# Mutating a minibinder against a Pseudonocardia anti-sigma factor antagonist

The target was an anti-sigma factor antagonist from Pseudonocardia.

Target sequence: MSDGDHPTMSVAVRQENETTTVVTVQGEVDLLTARQLMDALEQVWLERPQVTCVVIDLSGVTFLGSSGLGVLADLAGRTTSHTPGGIGPAVRLVAPKDNDAVIRPWTTMNLQQILPLHEDVESALAAS

Starting binder: MRRFKLPELEPRVVSELPNYAFGVYETEIDGVPINLFIMYDKEKDIYNALLMVGKDEVVIKASPEYFKERVEREIRRLLGLD

Here is the predicted structure of the unmutated complex.
């Protein structure tokens, strides 16, 4: 799915390996673009049923609104998908400590224990 | 005084973990976007929410019986209506 003429967010998908997809998000995740992000992630699941881990790299995010936080919380609920209570691949989130747009909500709402952020993709891939 | 009436606060639940539930609520008042991200702590019985009114934001912590009133009060304050 391509960006529109006035893109405030873009999503790039790549295969890290046979079981792991990295989804890189850039720009603003708000009410209008949060659906685009969710659609892209759902497409990964449909096209690649062998994927057991999706890494969402938020390092390029410049604004994360309530709808964006909602998408991330929805996806985190699905991280139990191969255990009781969930469906779909594991989801891991990446944002460097200097990305204030992402880190600030995490700090102010104490989200780290609930929706862990990893420093980079390498760290997210090592998590288990 | 004309106290502005807010739309009914009915958040949409977006996910649920063993100890937490998450919800969102979005609306617009006089052209100003209102966004609310909610984390309900099941163990403590406390709502923690990030409220955005236009470009302003505030964190709200409140018990269930006071949460709606607290959110409405903050929205009015940030819109300059009280």
């Amino acid at each position: 799915m391509s960006d529109g003429d006035h893109p405030t967010m873009s999503v790039a998908v790549r295969q890290e390996n046979e079981t792991t997809t990295v989804v890189t998000v850039q720009g603003e995740v708000d009410l209008l673009t949060a659906r685009q992000l969710m659609d892209a992630l759902e497409q990964v699941w449909l096209e690649r049923p062998q994927v057991t881990c999706v890494v969402i790299d938020l390092s390029g995010v410049t604004f994360l609104g309530s709808s964006g936080l909602g998408v991330l919380a929805d996806l985190a609920g699905r991280t139990t998908s191969h255990t009781p209570g969930g469906i779909g691949p594991a989801v891991r989130l990446v944002a460097p400590k200097d990305n204030d747009a992402v880190i600030r909500p995490w700090t102010t709402m104490n989200l780290q224990q609930i929706l862990p952020l990893h420093e980079d993709v390498e760290s997210a891939l090592a998590a288990s | 005084m004309r106290r502005f009436k807010l739309p009914e606060l009915e958040p949409r639940v977006v996910s649920e973990l063993p100890n937490y539930a998450f919800g969102v609520y979005e609306t617009e008042i006089d052209g100003v976007p209102i966004n609310l991200f909610i984390m309900y702590d099941k163990e403590k019985d406390i709502y923690n929410a990030l409220l955005m009114v236009g470009k302003d934001e505030v964190v709200i912590k409140a018990s269930p019986e006071y949460f709606k009133e607290r959110v409405e009060r903050e929205i009015r304050r940030l819109l300059g209506l009280d």

Nothing was measured in the lab: every structure and every effect on binding came from computational prediction.

## Glu26→Gln + Phe37→Leu + Leu50→Glu

Swapping in Glu26→Gln + Phe37→Leu + Leu50→Glu was predicted to leave a far weaker binder. In the parent, here the starting design, binder Phe37 lay against target Ser66, Leu69, Gly70, Ala73 and Met109. Binder Leu50 met target Pro105 and Met109, and binder Glu26 hydrogen-bonded to target Ser67. The mutant could not be placed reliably, perhaps because it both shrank and charged a hydrophobic patch.

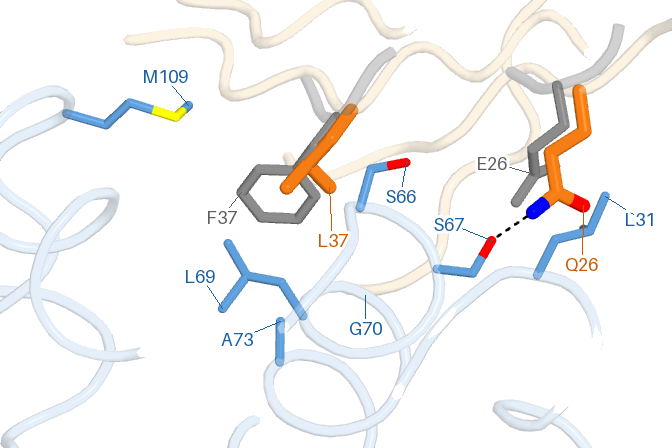
Phe37→Leu and Glu26→Gln, with old side chains gray, new ones orange, and target residues including Leu31, Ser67 and Leu69 blue. Here and below, any dashes link polar atoms that lie close in one sampled model; the text goes by what most predictions agree on, which may be fewer bonds.

## Asn35→Asp + Leu36→Phe + Phe37→Glu

With Asn35→Asp + Leu36→Phe + Phe37→Glu, the binder was expected to bind far less avidly. Binder Asn35 had hydrogen-bonded to target Ser66, which binder Leu36 only grazed. No dependable complex emerged. Burying a carboxylate in place of the phenyl ring would probably be costly, though any of the three could have contributed.

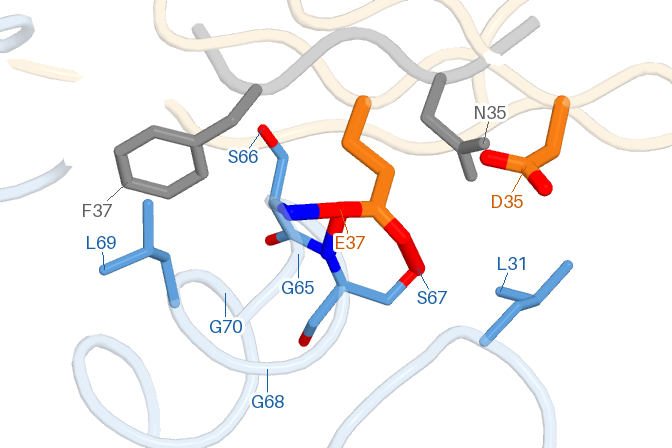
Phe37→Glu and Asn35→Asp beside target Leu31 and Gly65 through Gly70.

## Phe37→Leu

Phe37→Leu alone reduced predicted binding relative to the parent, and left the binder's placement uncertain. Leucine kept the position hydrophobic, so the site seemed to need more, probably a broad ring spanning from the target's Ser66–Ala73 helix to its Met109.

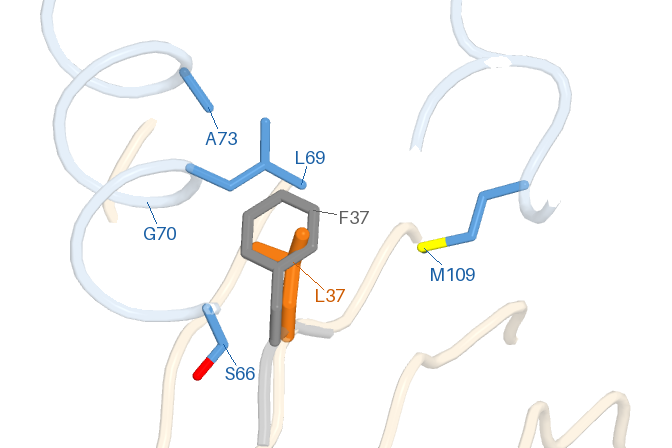
Phe37→Leu among target Ser66, Leu69, Gly70, Ala73 and Met109.

## Leu17→Gln + Asn48→Lys + Glu57→Phe

Engineered into the parent, Leu17→Gln + Asn48→Lys + Glu57→Phe tightened modelled binding, and all three were carried forward. Binder Gln17 and Lys48 turned marginal contacts into hydrogen bonds to the backbone of target Ala73 and Met109, respectively. Binder position 57 traded a salt bridge with target Arg104 for packing against that arginine and neighbouring Pro105. The gain could not be assigned to any one mutation.

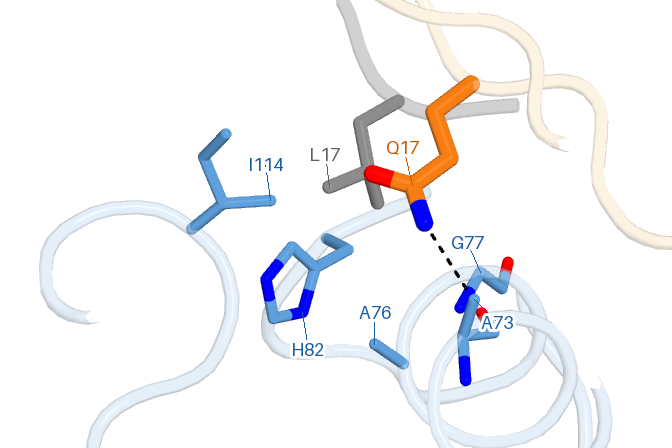
Leu17→Gln near target Ala73, Ala76, Gly77 and Ile114.

## Asn35→His

Asn35→His on the binder sent predicted binding up, and this mutant became the parent. Histidine kept the hydrogen bonds to the side chain and backbone of target Ser66 while extending over target Phe63 and Gly65. Nearby, binder Tyr25 and Glu26 gained hydrogen bonds to target Ser66 and Leu31, respectively. The imidazole probably helped by adding surface without sacrificing polar contacts.

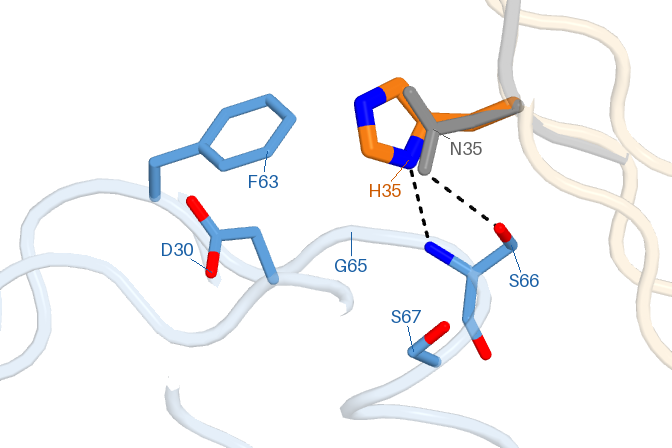
Asn35→His beside target Phe63, Gly65, Ser66 and Ser67.

## Pro7→Arg + Glu10→Lys

The Pro7→Arg + Glu10→Lys mutant was predicted to bind far worse. Neither binder loop position touched the target consistently, before or after, yet binder Glu26 lost target Leu31 and binder Phe37 lost target Leu111. Direct contacts did not explain this; altered loop shape or charge might have.

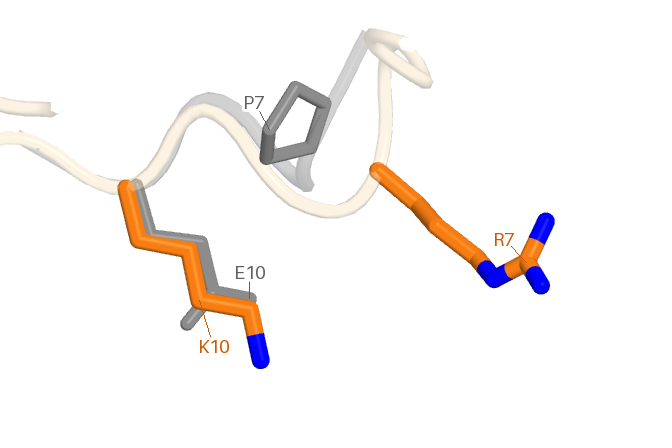
Pro7→Arg and Glu10→Lys, with the parent overlaid on the new pose and no target residue near enough to draw.

## Glu26→Arg + His35→Glu + Lys44→Glu

Swapping in Glu26→Arg + His35→Glu + Lys44→Glu left a much weaker binder in the prediction. Binder Glu35 hydrogen-bonded to target Ser67 but gave up histidine's hold on target Phe63, Gly65 and Ser66. Binder Arg26 still met target Leu31 but made no hydrogen bonds, and position 44 stayed off the interface. Dismantling the network around target Ser66 was the likeliest cause.

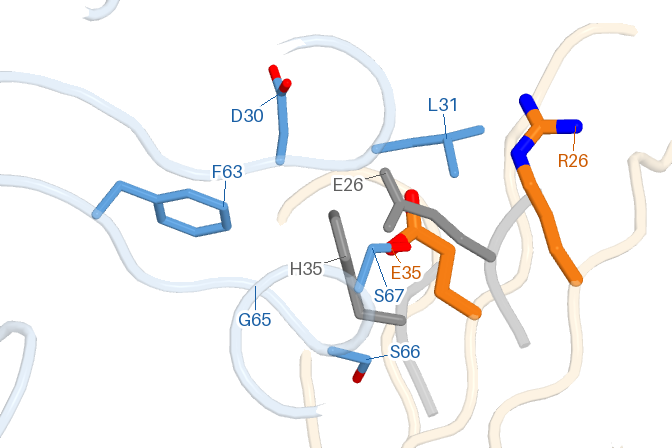
His35→Glu and Glu26→Arg near target Leu31, Phe63, Ser66 and Ser67.

## Leu9→Phe + Met39→His

With Leu9→Phe + Met39→His, the binder was expected to bind more avidly, and both were kept. Binder position 9 made no lasting contact, while His39 only brushed target Met109 and Ile114, where methionine had rested on the isoleucine. The binder shifted, its Arg12 gaining a salt bridge to target Asp74 and a hydrogen bond to the backbone of target Gly70, as its Gln17 let go. The benefit may therefore have been indirect.

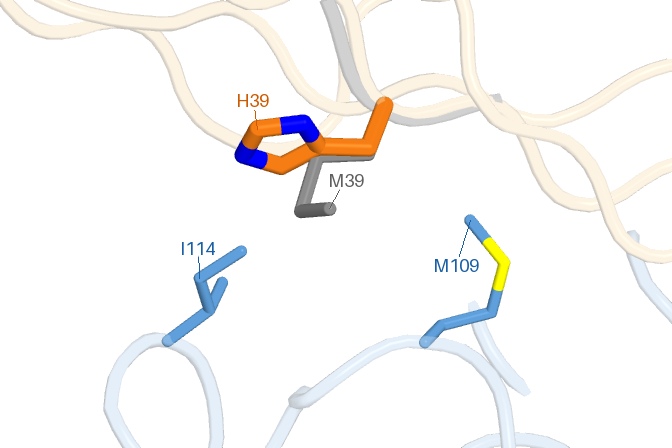
Met39→His near target Met109 and Ile114, with the parent overlaid on the new pose.

## Tyr20→Gln + Phe22→Tyr + Lys55→Arg

Relative to the parent, Tyr20→Gln + Phe22→Tyr + Lys55→Arg sharply reduced computed binding. Binder Gln20 largely released target Ile114, and binder Tyr22 exchanged target Leu69 for Ala73. Binder Arg55 gained a salt bridge to target Glu28 and contact with target Phe63, apparently too little to offset the disturbed hydrophobic patch.

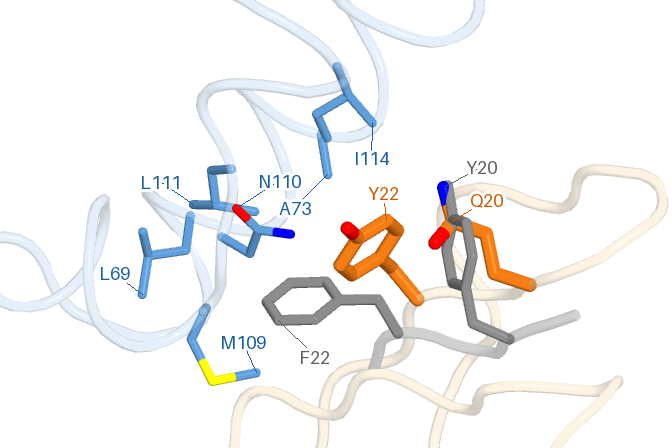
Phe22→Tyr and Tyr20→Gln near target Leu69, Ala73, Leu111 and Ile114.

## Val24→Asn + His35→Thr

Built into the parent, Val24→Asn + His35→Thr greatly loosened predicted binding. Both original binder residues had lain against target Ser66, and the mutant gave no trustworthy complex. Threonine was plausibly too short to replace histidine, and asparagine too polar to replace valine, but their effects were not separated.

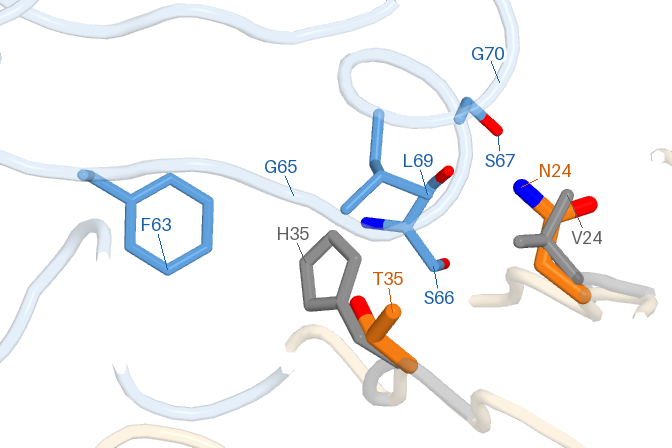
His35→Thr and Val24→Asn near target Phe63, Gly65 and Ser66, with the mutant overlaid on the parent's pose.

## Ala49→Met + Met52→Phe + Phe57→Tyr

Ala49→Met + Met52→Phe + Phe57→Tyr on the binder left predicted binding about flat, so the parent stayed. In a shifted pose, binder Phe52 reached beyond target Phe63 to Gly65, Ser66 and Leu69. Binder Tyr57 only skimmed target Arg104, binder Arg12 lost its salt bridge, and position 49 remained marginal. Gains and losses may have cancelled.

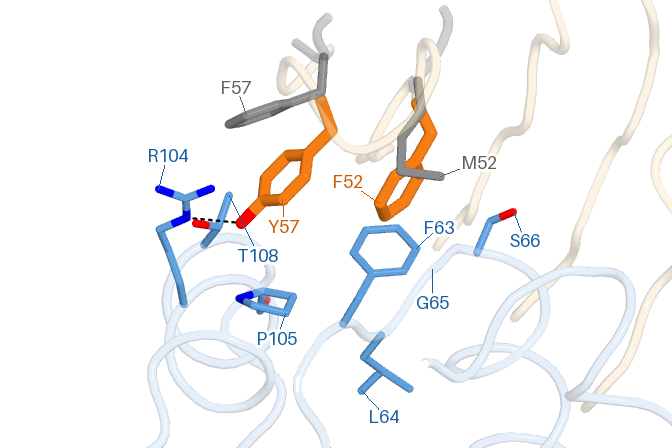
Met52→Phe and Phe57→Tyr near target Phe63, Ser66 and Arg104, with the parent overlaid on the new pose.

## Phe22→Tyr + Lys55→Arg

The Phe22→Tyr + Lys55→Arg mutant was predicted to bind worse. Binder Arg55 again paired with target Glu28, and binder Tyr22 again left target Leu69. The drop was milder than when Tyr20→Gln was included, suggesting that binder Tyr20 helped in this background, although it too lost contact with target Ile114.

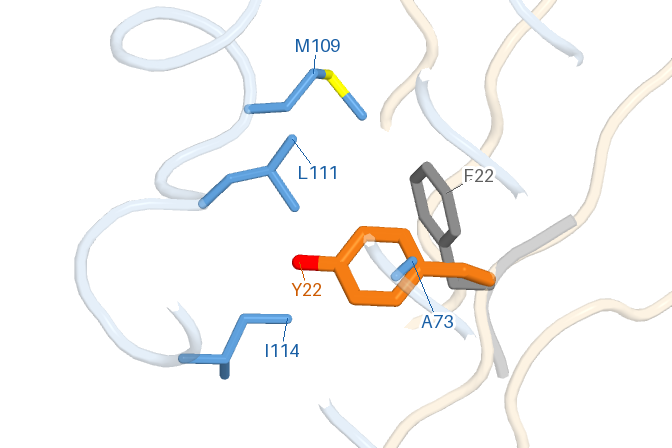
Phe22→Tyr near target Ala73, Met109, Leu111 and Ile114, with the parent overlaid on the new pose.

## His35→Asn + His39→Gln + Phe57→Asp

Swapping in His35→Asn + His39→Gln + Phe57→Asp was predicted to leave a weaker binder. The pose shifted, with binder Gln39 hydrogen-bonding to the backbone of target Met109 and binder Asp57 forming a salt bridge to target Arg104. Binder Asn35 kept target Ser66 but lost Phe63 and Gly65, reversing an earlier gain. The new polar contacts seemingly could not repay the lost ring packing.

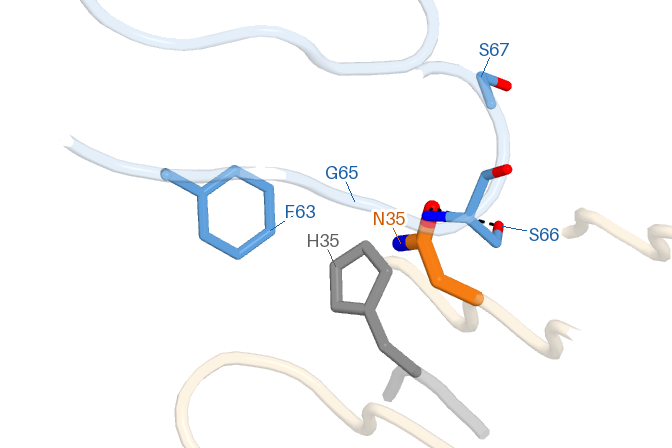
His35→Asn beside target Phe63, Gly65, Ser66 and Ser67.

## Phe37→Leu + Leu50→Val + Phe57→Val

With Phe37→Leu + Leu50→Val + Phe57→Val, the binder was expected to bind much less avidly, and could not be positioned with confidence. The parent's three side chains had covered target Gly65, Ser66, Leu69, Arg104, Pro105 and Met109. Each replacement was hydrophobic but smaller, probably leaving the centre underfilled.

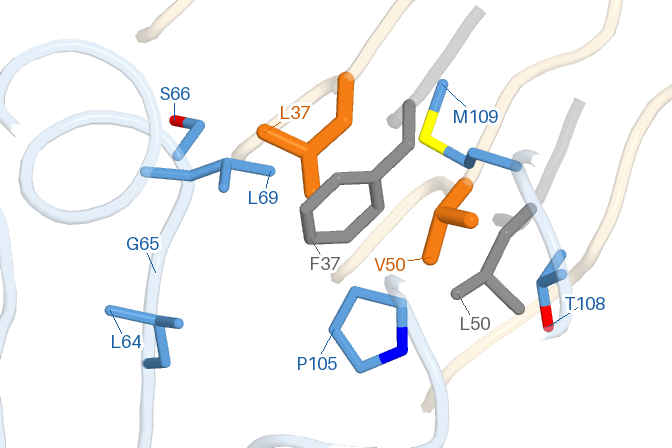
Phe37→Leu and Leu50→Val among target Ser66, Leu69, Pro105 and Met109.

## Phe22→Tyr

Phe22→Tyr by itself reduced modelled binding relative to the parent. The ring kept target Leu111 and Ile114 but again moved from Leu69 to Ala73, while binder Arg12 and Tyr20 lost contacts. The only chemical difference was a hydroxyl, which this nonpolar patch presumably accommodated poorly.

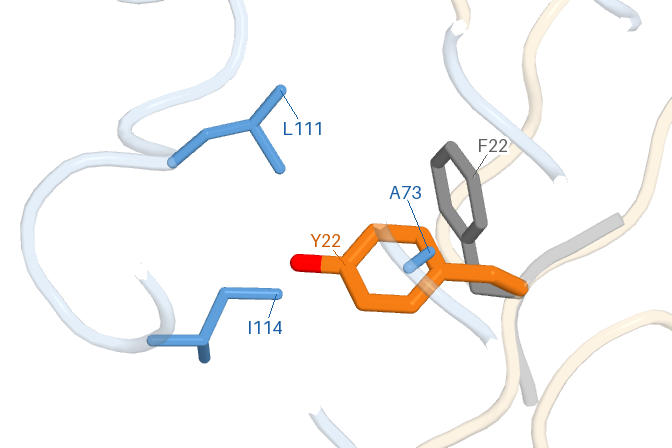
Phe22→Tyr near target Ala73, Leu111 and Ile114, with the parent overlaid on the new pose.

## Tyr20→Gln + Gly23→Leu + Tyr25→Trp

Engineered into the parent, Tyr20→Gln + Gly23→Leu + Tyr25→Trp tightened predicted binding, and all three were carried forward. The contacts did not readily explain it: binder Gln20 only grazed target Ile114, binder Trp25 lost a backbone hydrogen bond to target Ser66, and binder Leu23 made no consistent contact. As the pose shifted, binder Glu26 gained a hydrogen bond to target Ser66 and binder Arg12 lost its salt bridge. Replacing a glycine may have steadied the binder's second strand, but this was not tested alone.

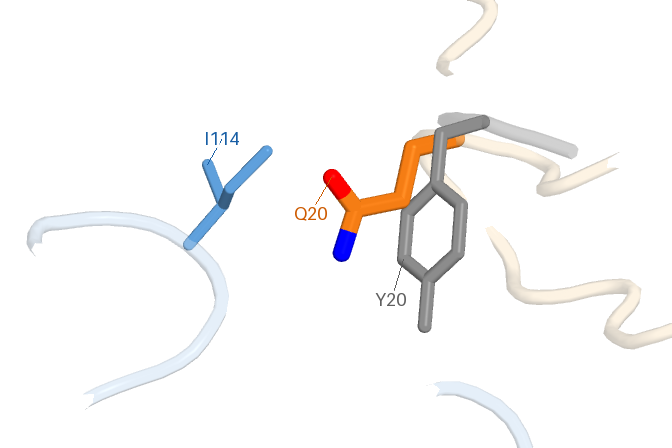
Tyr20→Gln beside target Ile114, with the parent overlaid on the new pose.

## Gln20→Pro + His35→Tyr + Ala49→Trp

Gln20→Pro + His35→Tyr + Ala49→Trp on the binder sent computed binding far down, leaving no reliable complex to inspect. Binder positions 20 and 49 had made only glancing contacts. Proline may have disrupted its strand, tryptophan crowded the fold, or tyrosine failed to reproduce histidine's hydrogen bonds to target Ser66.

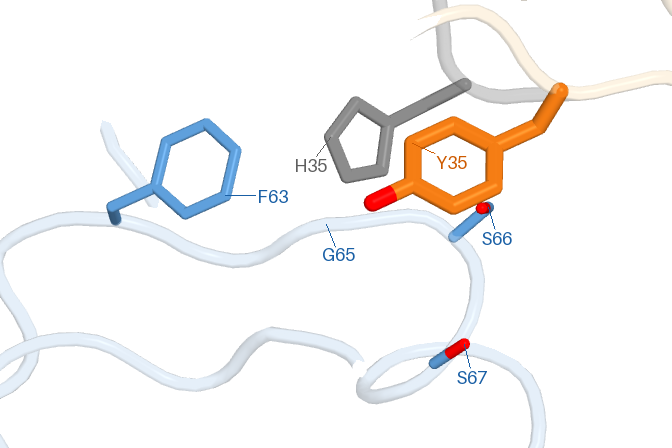
His35→Tyr near target Phe63, Gly65 and Ser66, with the mutant overlaid on the parent's pose.

## Val14→Tyr

The Val14→Tyr mutant was predicted to bind about as well as the parent, and was not kept. Tyrosine retained valine's contact with target Gly70, reached target Val71 and hydrogen-bonded to target Ser67. There appeared to be room for a larger residue, but the extra contacts brought no clear benefit.

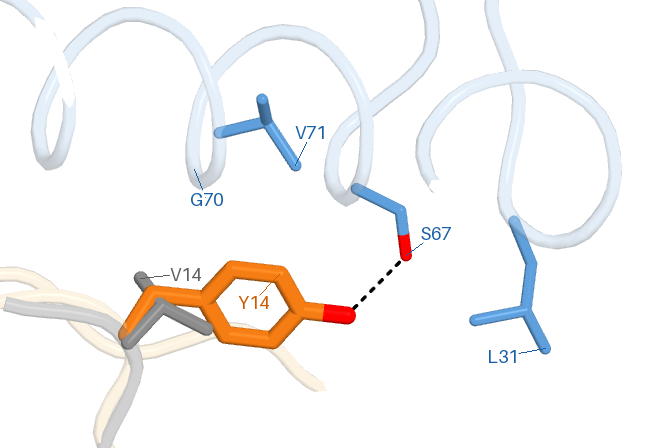
Val14→Tyr near target Leu31, Ser67, Gly70 and Val71.

## The final design and what the target wanted

The best design was the Tyr20→Gln + Gly23→Leu + Tyr25→Trp mutant, which also carried Leu9→Phe, Leu17→Gln, Asn35→His, Met39→His, Asn48→Lys and Glu57→Phe. It was predicted to bind far better than the starting design, through a confidently modelled interface.

Final binder: MRRFKLPEFEPRVVSEQPNQAFLVWETEIDGVPIHLFIHYDKEKDIYKALLMVGKDFVVIKASPEYFKERVEREIRRLLGLD

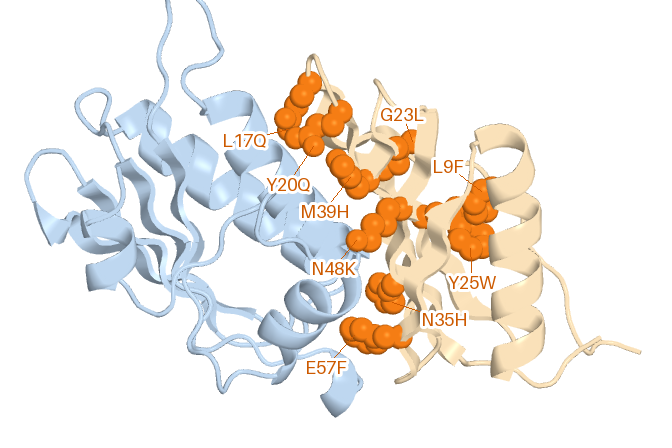
The final complex, with the target pale blue, the binder pale orange and side chains that differ from the start as orange spheres.

The predictions favored a binder sheet with a well-filled hydrophobic centre. Binder Phe37 spanned the target's Ser66–Ala73 helix, Met109 and Leu111, while binder Phe22 covered target Ala73 and Ile114. Beside them, binder His35 combined packing with hydrogen bonds to target Ser66. Single mutations supported all three choices: phenylalanine over leucine at 37, phenylalanine over tyrosine at 22, and histidine over asparagine at 35.

On less direct evidence, the predictions favored a hydrogen-bond acceptor, binder Glu26, facing target Ser66 and Ser67, and a long donor, binder Lys48, reaching the backbone of target Met109. They also favored sizeable nonpolar side chains, binder Leu50 and Phe57, along the target's Arg104–Met109 helix.

They disfavored shrinking or charging the centre, disrupting the bonds around target Ser66, and making binder loop positions 7 and 10 both basic. New salt bridges at the edge did not rescue predicted binding when packing was disturbed.